Client: This site poses a problem of mixed chemistry. A greasy strip of phenylalanine, isoleucine and alanine runs along the target's helices, hemmed in by glutamates and aspartates, with a histidine in a nearby loop. A binder has to bury oil and answer negative charge at once. The target is the DUF2508 domain-containing protein from Kurthia, and the binder is a 90-residue minibinder.

Target sequence: MLEKFKVEDAQKAQWLYDSAEDTLAEIQTFLKAGHYAAAEIATEELHDNINQIRMLSKAKKDHDRLVRLAKSLKDKNIQAEVISCTSTHSI

Starting binder sequence: NRSGLTGEERRREEENRFNLKMLDSQARILKALVDEGASGELLRPIKNSLRRLFEDYLEKNADRPFSREERRVFAKTIAVLKEASEILAQ

Folding the sequences together gives this model.
């Protein structure tokens, strides 16, 4: 769970996951009892929960991509500073 | 936590949004079950869960006025809880 979501999103992701599991069980119950309209509404809720989980996971992936980009730029800046400092001394 | 005040407000707002959406969905589910003539054995736990969710939402937010959207969901919830209770009282 934590590795898939940002730390600040972990509690919300847990709420969404637990709600999704409950909703899935409700859908099964309603189908078994022949209550297809109730099952359809519960399916909408499940879809919304899963979509929100997906968006939180995407936010984590986007965040990690930005962190990797920033590290790459920082490493290039550190390398550029070393080259600049070396060039100044050799002049 | 450096964002304690902002983080707490954001968390509360997210919690309210999530719970209001769940309240609306559960009210719609109960209404569908009522309209379909679902058994009292199925209606009762769903009605009780909806009532508890509604009461918890009101209690947690008793310190402020409610939005038009909240009032609309509340009206729907009250109506379906009353309807289900009338059926279960038979």
């Amino acid at each position: 769970m934590l590795e898939k979501f940002k730390v600040e999103d972990a509690q919300k992701a847990q709420w969404l996951y637990d709600s999704a599991e409950d909703t899935l069980a409700e859908i099964q119950t309603f189908l078994k009892a022949g209550h297809y309209a109730a099952a359809e509404i519960a399916t909408e809720e499940l879809h919304d929960n899963i979509n929100q989980i997906r968006m939180l996971s995407k936010a984590k992936k986007d965040h990690d991509r930005l962190v990797r980009l920033a590290k790459s730029l920082k490493d290039k800046n550190i390398q550029a500073e070393v080259i600049s400092c070396t060039s100044t001394h050799s002049i | 936590n450096r964002s304690g005040l902002t983080g707490e407000e954001r968390r509360r707002e997210e919690e309210n949004r999530f719970n209001l959406k769940m309240l609306d969905s559960q009210a719609r589910i109960l209404k569908a079950l009522v309209d379909e003539g679902a058994s009292g054995e199925l209606l009762r736990p769903i009605k009780n869960s909806l009532r508890r969710l509604f009461e918890d939402y009101l209690e947690k937010n008793a310190d402020r006025p409610f939005s038009r959207e909240e009032r609309r969901v509340f009206a729907k919830t009250i109506a379906v809880l009353k309807e289900a209770s009338e059926i279960l009282a038979q």

Consultant: One caution applies throughout: the structures and the outcomes are all computed, and no experiment has checked any of them. The starting design is the first running best. Its helix 1 does most of the work, and helix 2 adds a few contacts.

Client: Take Met22Arg with Glu36Ile, both in helix 1. Met22 lies lightly against the target's Ser19 and Glu45. Glu36 hydrogen-bonds to the target's His35 and to the backbone of its Ala37. Does the pair undermine what the running best already does well?

Consultant: Yes, it is predicted to undermine it badly, so the running best stays. The model finds no reliable placement, so there are no new contacts to read. Isoleucine cannot replace glutamate's polar bonds, which probably hurts, but the two replacements are not separated.

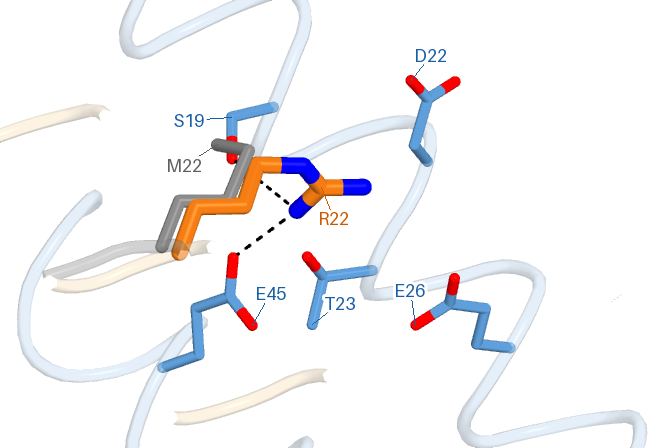
Close-up of Met22Arg, with the old side chain gray, the new one orange, and the target's Ser19, Asp22, Thr23, Glu26 and Glu45 blue. Here and below, any dashes link polar atoms that lie close in one sampled model; the discussion ignores those that don't recur across predictions.

Client: Ile29, in the middle of helix 1, sits against the target's Phe30, Ile41 and Ala42. Does Ile29Phe make this a weaker binder?

Consultant: Yes, much weaker by prediction, and it is not carried forward. The pose is again too uncertain to show where the new ring goes. A likely reason is size: phenylalanine is bulkier than the isoleucine that fits here.

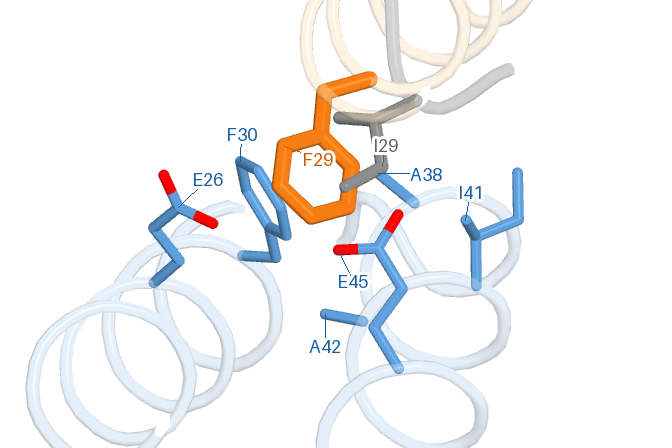
Close-up of Ile29Phe, with the target's Glu26, Phe30, Ala38, Ile41, Ala42 and Glu45.

Client: In helix 2, Leu42 rests on the target's Phe30. How would Leu42Ala change engagement?

Consultant: It is predicted to weaken it, and the running best is kept. No dependable pose comes back. Alanine has much less greasy surface to offer Phe30, which may be the cause.

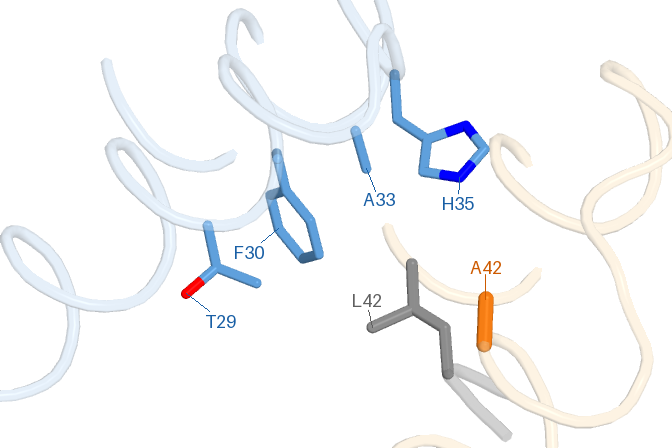
Close-up of Leu42Ala, with the target's Thr29, Phe30, Ala33 and His35.

Client: Gln26, in helix 1, hydrogen-bonds to the target's Glu45. Does Gln26Lys undermine what already works?

Consultant: No, it builds on it, with a large predicted gain, and this variant becomes the running best. Lys26 now forms salt bridges with both Glu26 and Glu45 of the target. The likely reason is charge: a positive side chain suits two acids better than a neutral one.

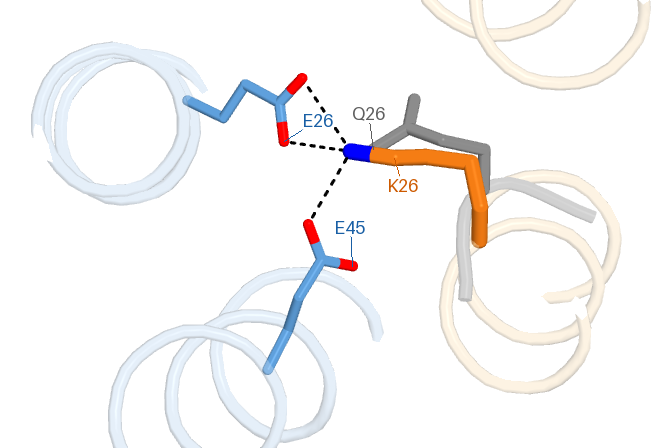
Close-up of Gln26Lys, with the target's Glu26 and Glu45.

Client: Now Leu33Val with Leu42Ser. Leu33, in helix 1, packs against the target's Phe30, His35 and Ala38. Leu42, in helix 2, now makes only light contact with Thr29, Ala33 and His35. Is the result a weaker binder?

Consultant: Yes, far weaker by prediction, and neither replacement is kept. The model settles on no trustworthy pose. Valine is smaller than leucine and serine is polar, so both probably cost greasy contact, though their shares cannot be told apart.

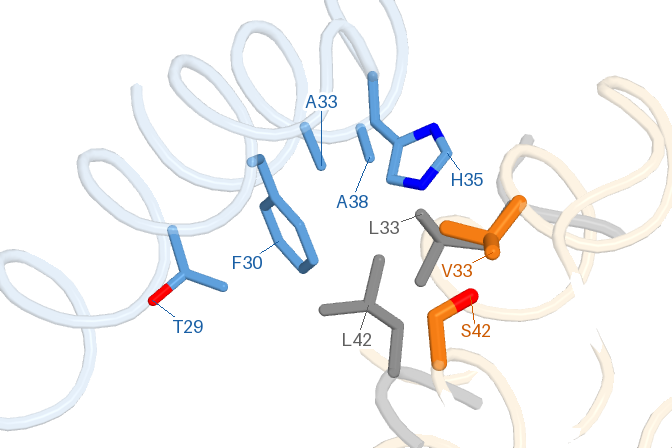
Close-up of Leu33Val and Leu42Ser, with the target's Thr29, Phe30, Ala33, His35 and Ala38.

Client: Consider Glu15Tyr with Arg28Phe, both in helix 1. Glu15 only grazes the target's Lys12. Arg28 lies on Ile41 and forms a salt bridge with Glu44. How does engagement change?

Consultant: It is predicted to weaken greatly, so the running best stands. Tyr15 does gain contact with the target's Lys12, Trp15 and Leu16, and Leu42 now reaches Phe30. Phe28 keeps Ile41 but cannot pair with Glu44, and Lys21 no longer packs against Asp48. Lost charge pairing may contribute, but the pair leaves the blame unassigned.

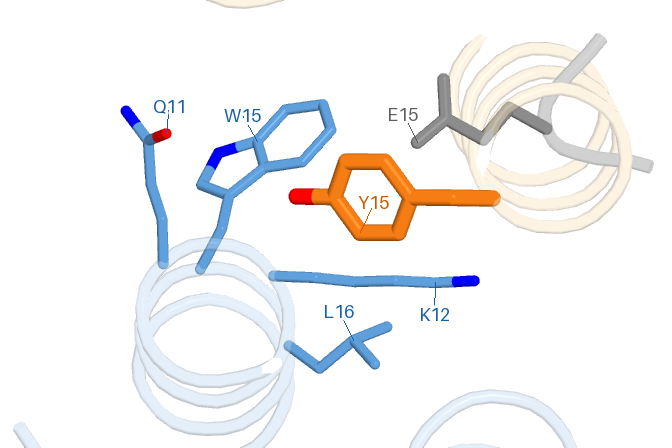
Close-up of Glu15Tyr, with the target's Gln11, Lys12, Trp15 and Leu16.

Client: Lys26 now holds the target's Glu26 and Glu45 through salt bridges. Does Lys26Asn undermine that?

Consultant: Yes, the variant is predicted to be worse, and Lys26 stays. Asn26 keeps only a hydrogen bond to Glu45. Elsewhere Leu42 gains Phe30, while Met22 loses Glu45 and Ile46 loses Glu26. The loss of positive charge beside two acids is the probable reason.

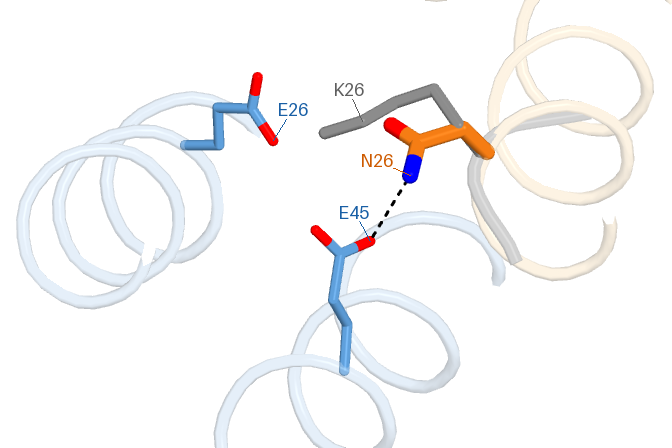
Close-up of Lys26Asn, with the target's Glu26 and Glu45.

Client: Glu36, near the end of helix 1, hydrogen-bonds to the target's His35 and packs against it. Does Glu36Gln give a weaker binder?

Consultant: Yes, weaker by prediction, and it is set aside. Gln36 shows the same hydrogen bond and the same packing, so the contacts do not explain the drop. The replacement does remove a negative charge, which may matter beside His35.

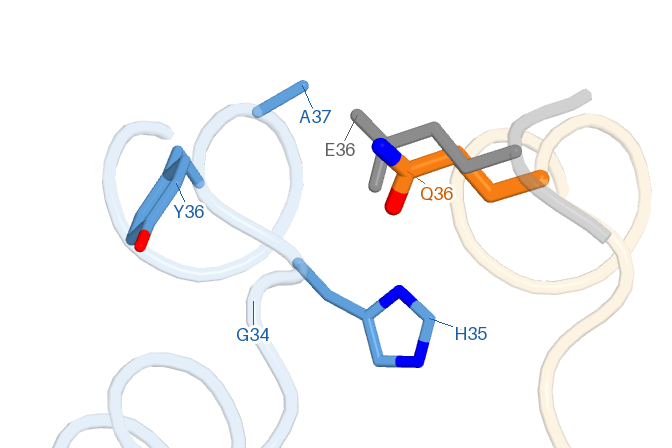
Close-up of Glu36Gln, with the target's Gly34, His35, Tyr36 and Ala37.

Client: Phe18, in helix 1, covers the target's Leu16, Asp48 and Gln52. How would Phe18Ile change engagement?

Consultant: It is predicted to weaken it, so Phe18 remains. Ile18 merely brushes Lys12 and Gln52. Ser25, Ala32 and Leu42 pick up contacts with Glu45, Ala37 and Phe30 respectively, and Met22 loses Glu45. Isoleucine lacks the broad aromatic ring, and those gains apparently do not make up for it.

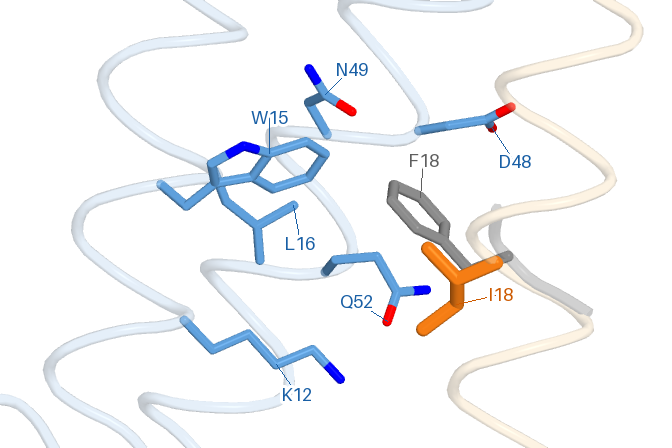
Close-up of Phe18Ile, with the target's Lys12, Trp15, Leu16, Asp48, Asn49 and Gln52.

Client: Leu33 packs against the target's Phe30, His35 and Ala38. Methionine is also greasy. Does Leu33Met undermine the running best?

Consultant: Yes, badly, according to the prediction, and leucine stays. Met33 keeps Phe30 but loses His35 and Ala38. Lys26 adds packing on Glu45, while Arg11 gives up a salt bridge with Asp9. Methionine's longer, more flexible chain probably fills this spot less well.

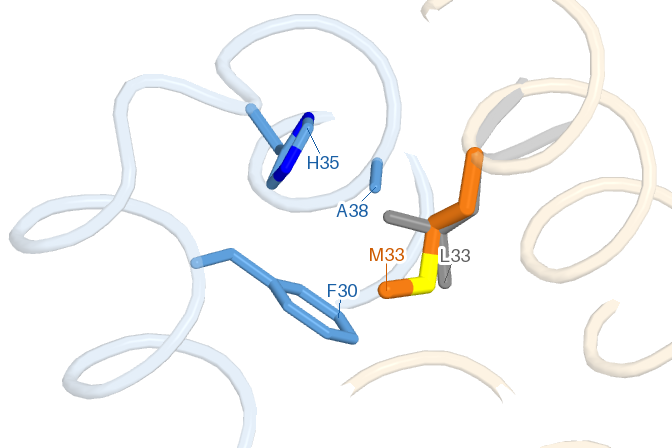
Close-up of Leu33Met, with the target's Phe30, His35 and Ala38.

Client: Back to Ile29, on the target's Phe30, Ile41 and Ala42. Does Ile29Leu make a weaker binder?

Consultant: No, predicted binding is about the same, and the running best does not change. Leu29 touches the same three residues. Ser25 and Lys26 gain contact with Glu45, and Arg11 loses its salt bridge with Asp9. Leucine and isoleucine are similar in size and greasiness, which fits the result.

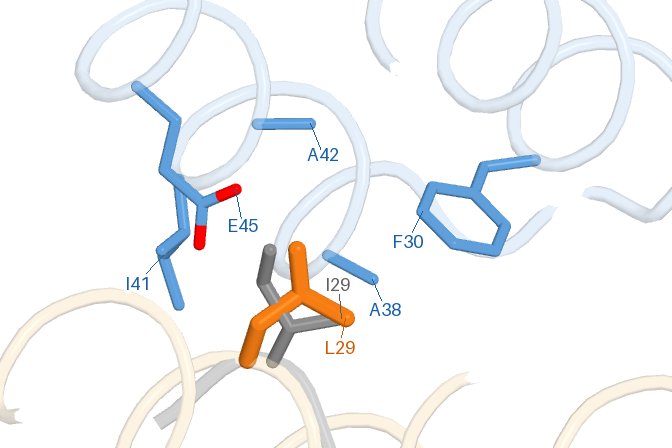
Close-up of Ile29Leu, with the target's Phe30, Ala38, Ile41, Ala42 and Glu45.

Client: Ser25, in helix 1, makes only slight contact with the target's Ile41 and Glu45. What does Ser25Leu do to engagement?

Consultant: It is predicted to strengthen it, and this variant becomes the running best. Leu25 packs against Glu44 and Glu45, and Met22 shifts from Glu45 to Asp48. A larger side chain probably covers more here, pressing on the carbon-rich parts of those acids.

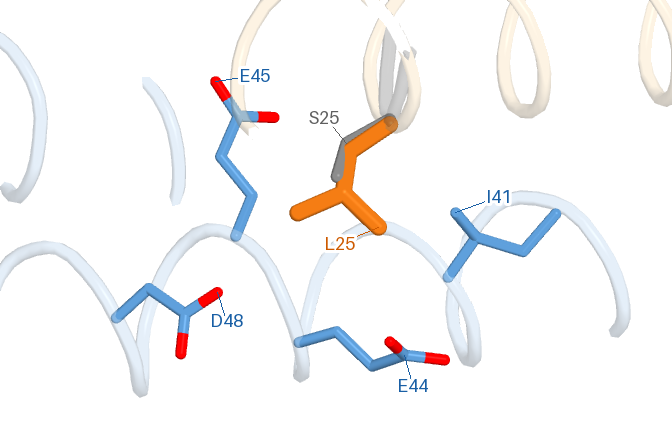
Close-up of Ser25Leu, with the target's Ile41, Glu44, Glu45 and Asp48.

Client: Glu13Tyr comes with Ile29Ala, both in helix 1. Glu13 has no steady target contact, while Ile29 covers Phe30, Ile41 and Ala42. Does the pair undermine the running best?

Consultant: No, it is predicted to keep pace, without replacing the running best. Tyr13 still finds no steady partner, and Ala29 keeps only Ile41. Lys21 gains a salt bridge with Glu44 as Arg28 loses its own, Leu25 reaches Ile41, and Leu42 reaches Thr29. These shifts may offset the smaller side chain, but the pair cannot prove that.

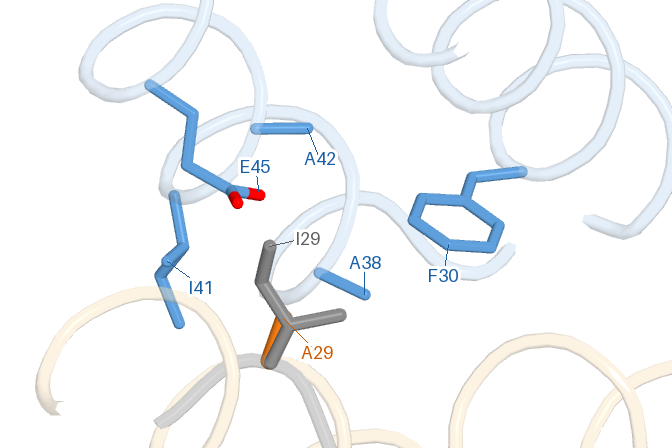
Close-up of Ile29Ala, with the target's Phe30, Ala38, Ile41, Ala42 and Glu45.

Client: Next, Leu25Ile with Glu36Asp. Leu25 packs against the target's Glu44 and Glu45, and Glu36 bonds to His35. Is this a weaker binder?

Consultant: No, binding is predicted to be roughly unchanged, and the running best stays. Ile25 and Asp36 keep the contacts of the residues they replace. Each replacement preserves character, greasy for greasy and acid for acid, which probably explains the tie.

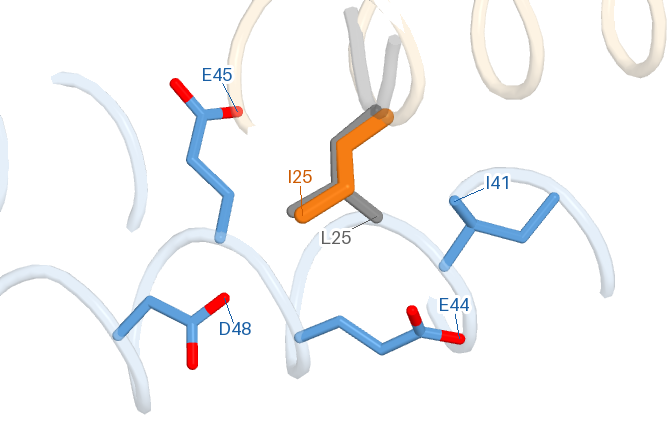
Close-up of Leu25Ile, with the target's Ile41, Glu44, Glu45 and Asp48.

Client: Glu41, in helix 2, has no steady contact with the target. How would Glu41Ala change engagement?

Consultant: It is predicted to leave it about as it was, and the replacement is not adopted. Ala41 has no steady contact either, so there is little at the interface for it to alter.

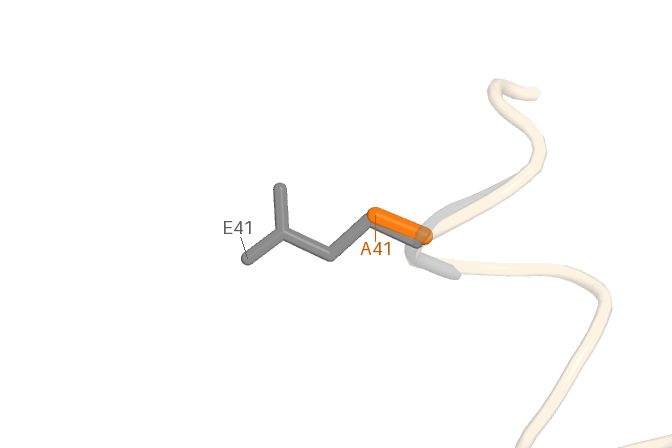
Close-up of Glu41Ala, where no target residue is close enough to be drawn.

Client: Arg28Leu comes with Ala32Ile in helix 1. Arg28 packs on the target's Ile41 and pairs with Glu44, and Ala32 packs on Ala38. Does this undermine the running best?

Consultant: No, it roughly keeps pace by prediction, and the running best is unchanged. Leu28 keeps Ile41 but loses the salt bridge, while Ile32 touches both Ala37 and Ala38. Lys21 now pairs with Glu44, Leu25 meets Ile41, and Ile29 meets Glu45, though Glu36 no longer packs on His35. Lys21 may make up for the lost charge pairing.

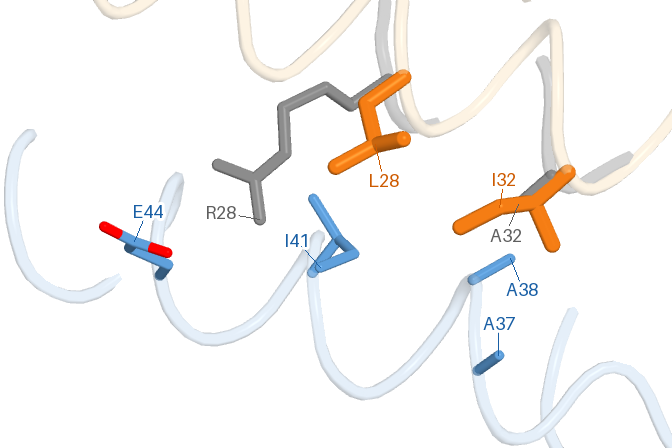
Close-up of Ala32Ile and Arg28Leu, with the target's Ala37, Ala38, Ile41 and Glu44.

Client: Glu15Asp in helix 1 is paired with Ser49Lys in helix 2. Glu15 barely meets the target's Lys12, and Ser49 has no steady contact. Does this make a weaker binder?

Consultant: No, a stronger one by prediction, and both replacements enter the running best. Asp15 forms a salt bridge with Lys12, and Lys49 forms salt bridges with Asp22 and Glu26. Opposite charges now meet at both positions, a plausible reason, but the gain cannot be divided between them.

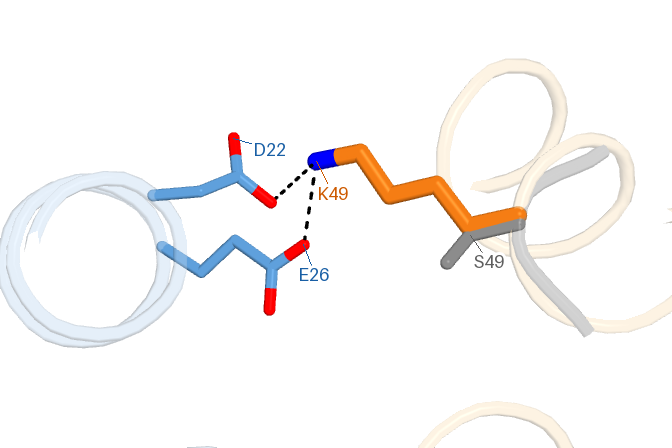
Close-up of Ser49Lys, with the target's Asp22 and Glu26.

Client: Asp15 now pairs with the target's Lys12. How does Asp15Trp change engagement?

Consultant: It is predicted to leave it about the same, so Asp15 stays. Trp15 gives up the salt bridge but packs against Lys12, Trp15 and Leu16 of the target. Broad aromatic contact probably stands in for the charge pairing.

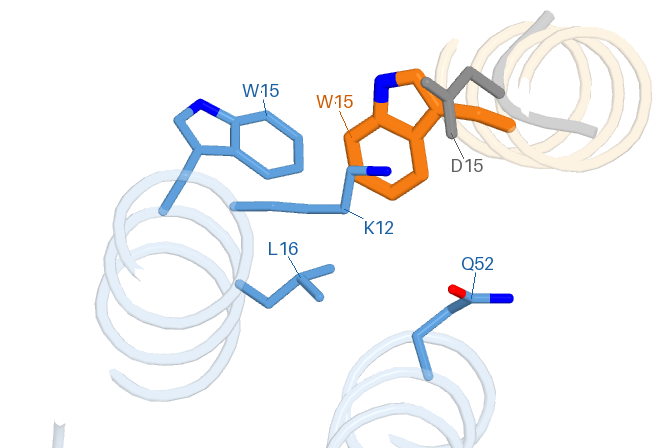
Close-up of Asp15Trp, with the target's Lys12, Trp15, Leu16 and Gln52.

Client: Arg28 still packs on the target's Ile41 and pairs with Glu44. Does Arg28Asn undermine the running best?

Consultant: No, it is predicted to keep pace, and Arg28 is retained. Asn28 keeps Ile41 and loses the salt bridge. Lys21 also pairs with Glu44 in the running best, which may be why the loss costs so little.

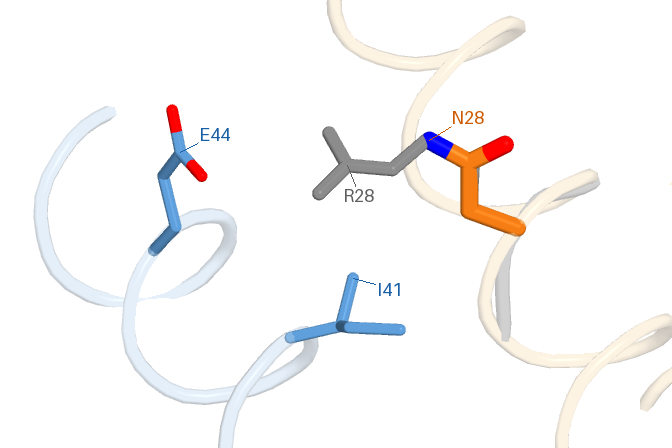
Close-up of Arg28Asn, with the target's Ile41 and Glu44.

Client: Which design stands at the end?

Consultant: The one carrying Gln26Lys, Ser25Leu, Glu15Asp and Ser49Lys. It is predicted to be far better than the start, with a confident interface.

Final binder sequence: NRSGLTGEERRREEDNRFNLKMLDLKARILKALVDEGASGELLRPIKNKLRRLFEDYLEKNADRPFSREERRVFAKTIAVLKEASEILAQ

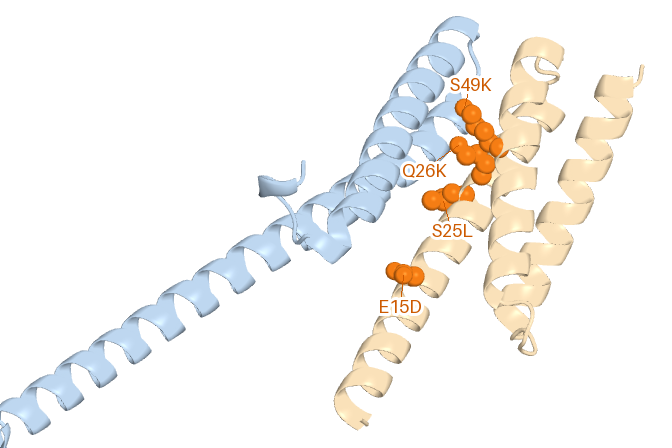
The whole final complex, with the target pale blue, the binder pale orange, and the side chains that differ from the start shown as orange spheres.

Client: So what does this target want from a binder?

Consultant: The predictions favor a greasy core with positive charge around it. At the core, position 33 wants leucine: methionine does far worse, and valine fails in a pair. Position 29 takes isoleucine or leucine but not phenylalanine, and alanine gets by only alongside another replacement. Position 42 favors leucine over alanine, to cover the target's Phe30. Position 18 favors phenylalanine over isoleucine.

Around that core, lysine at 26 answers the target's Glu26 and Glu45, and neither glutamine nor asparagine matches it. Lysine at 49 probably helps in the same way near Asp22 and Glu26, though it was only tried together with Glu15Asp. Position 25 rewards a greasy side chain over serine, with leucine and probably isoleucine both suitable.

Position 36 favors an acid facing the target's His35. Glutamine is worse, and aspartate holds up in a pair. Positions 15 and 28 look more forgiving: tryptophan matches aspartate at 15, and asparagine matches arginine at 28. Tyrosine at 15 with phenylalanine at 28 does badly, for reasons that remain unseparated.

The things to avoid are trimming or overfilling the greasy core, and leaving the target's acids without a positive partner.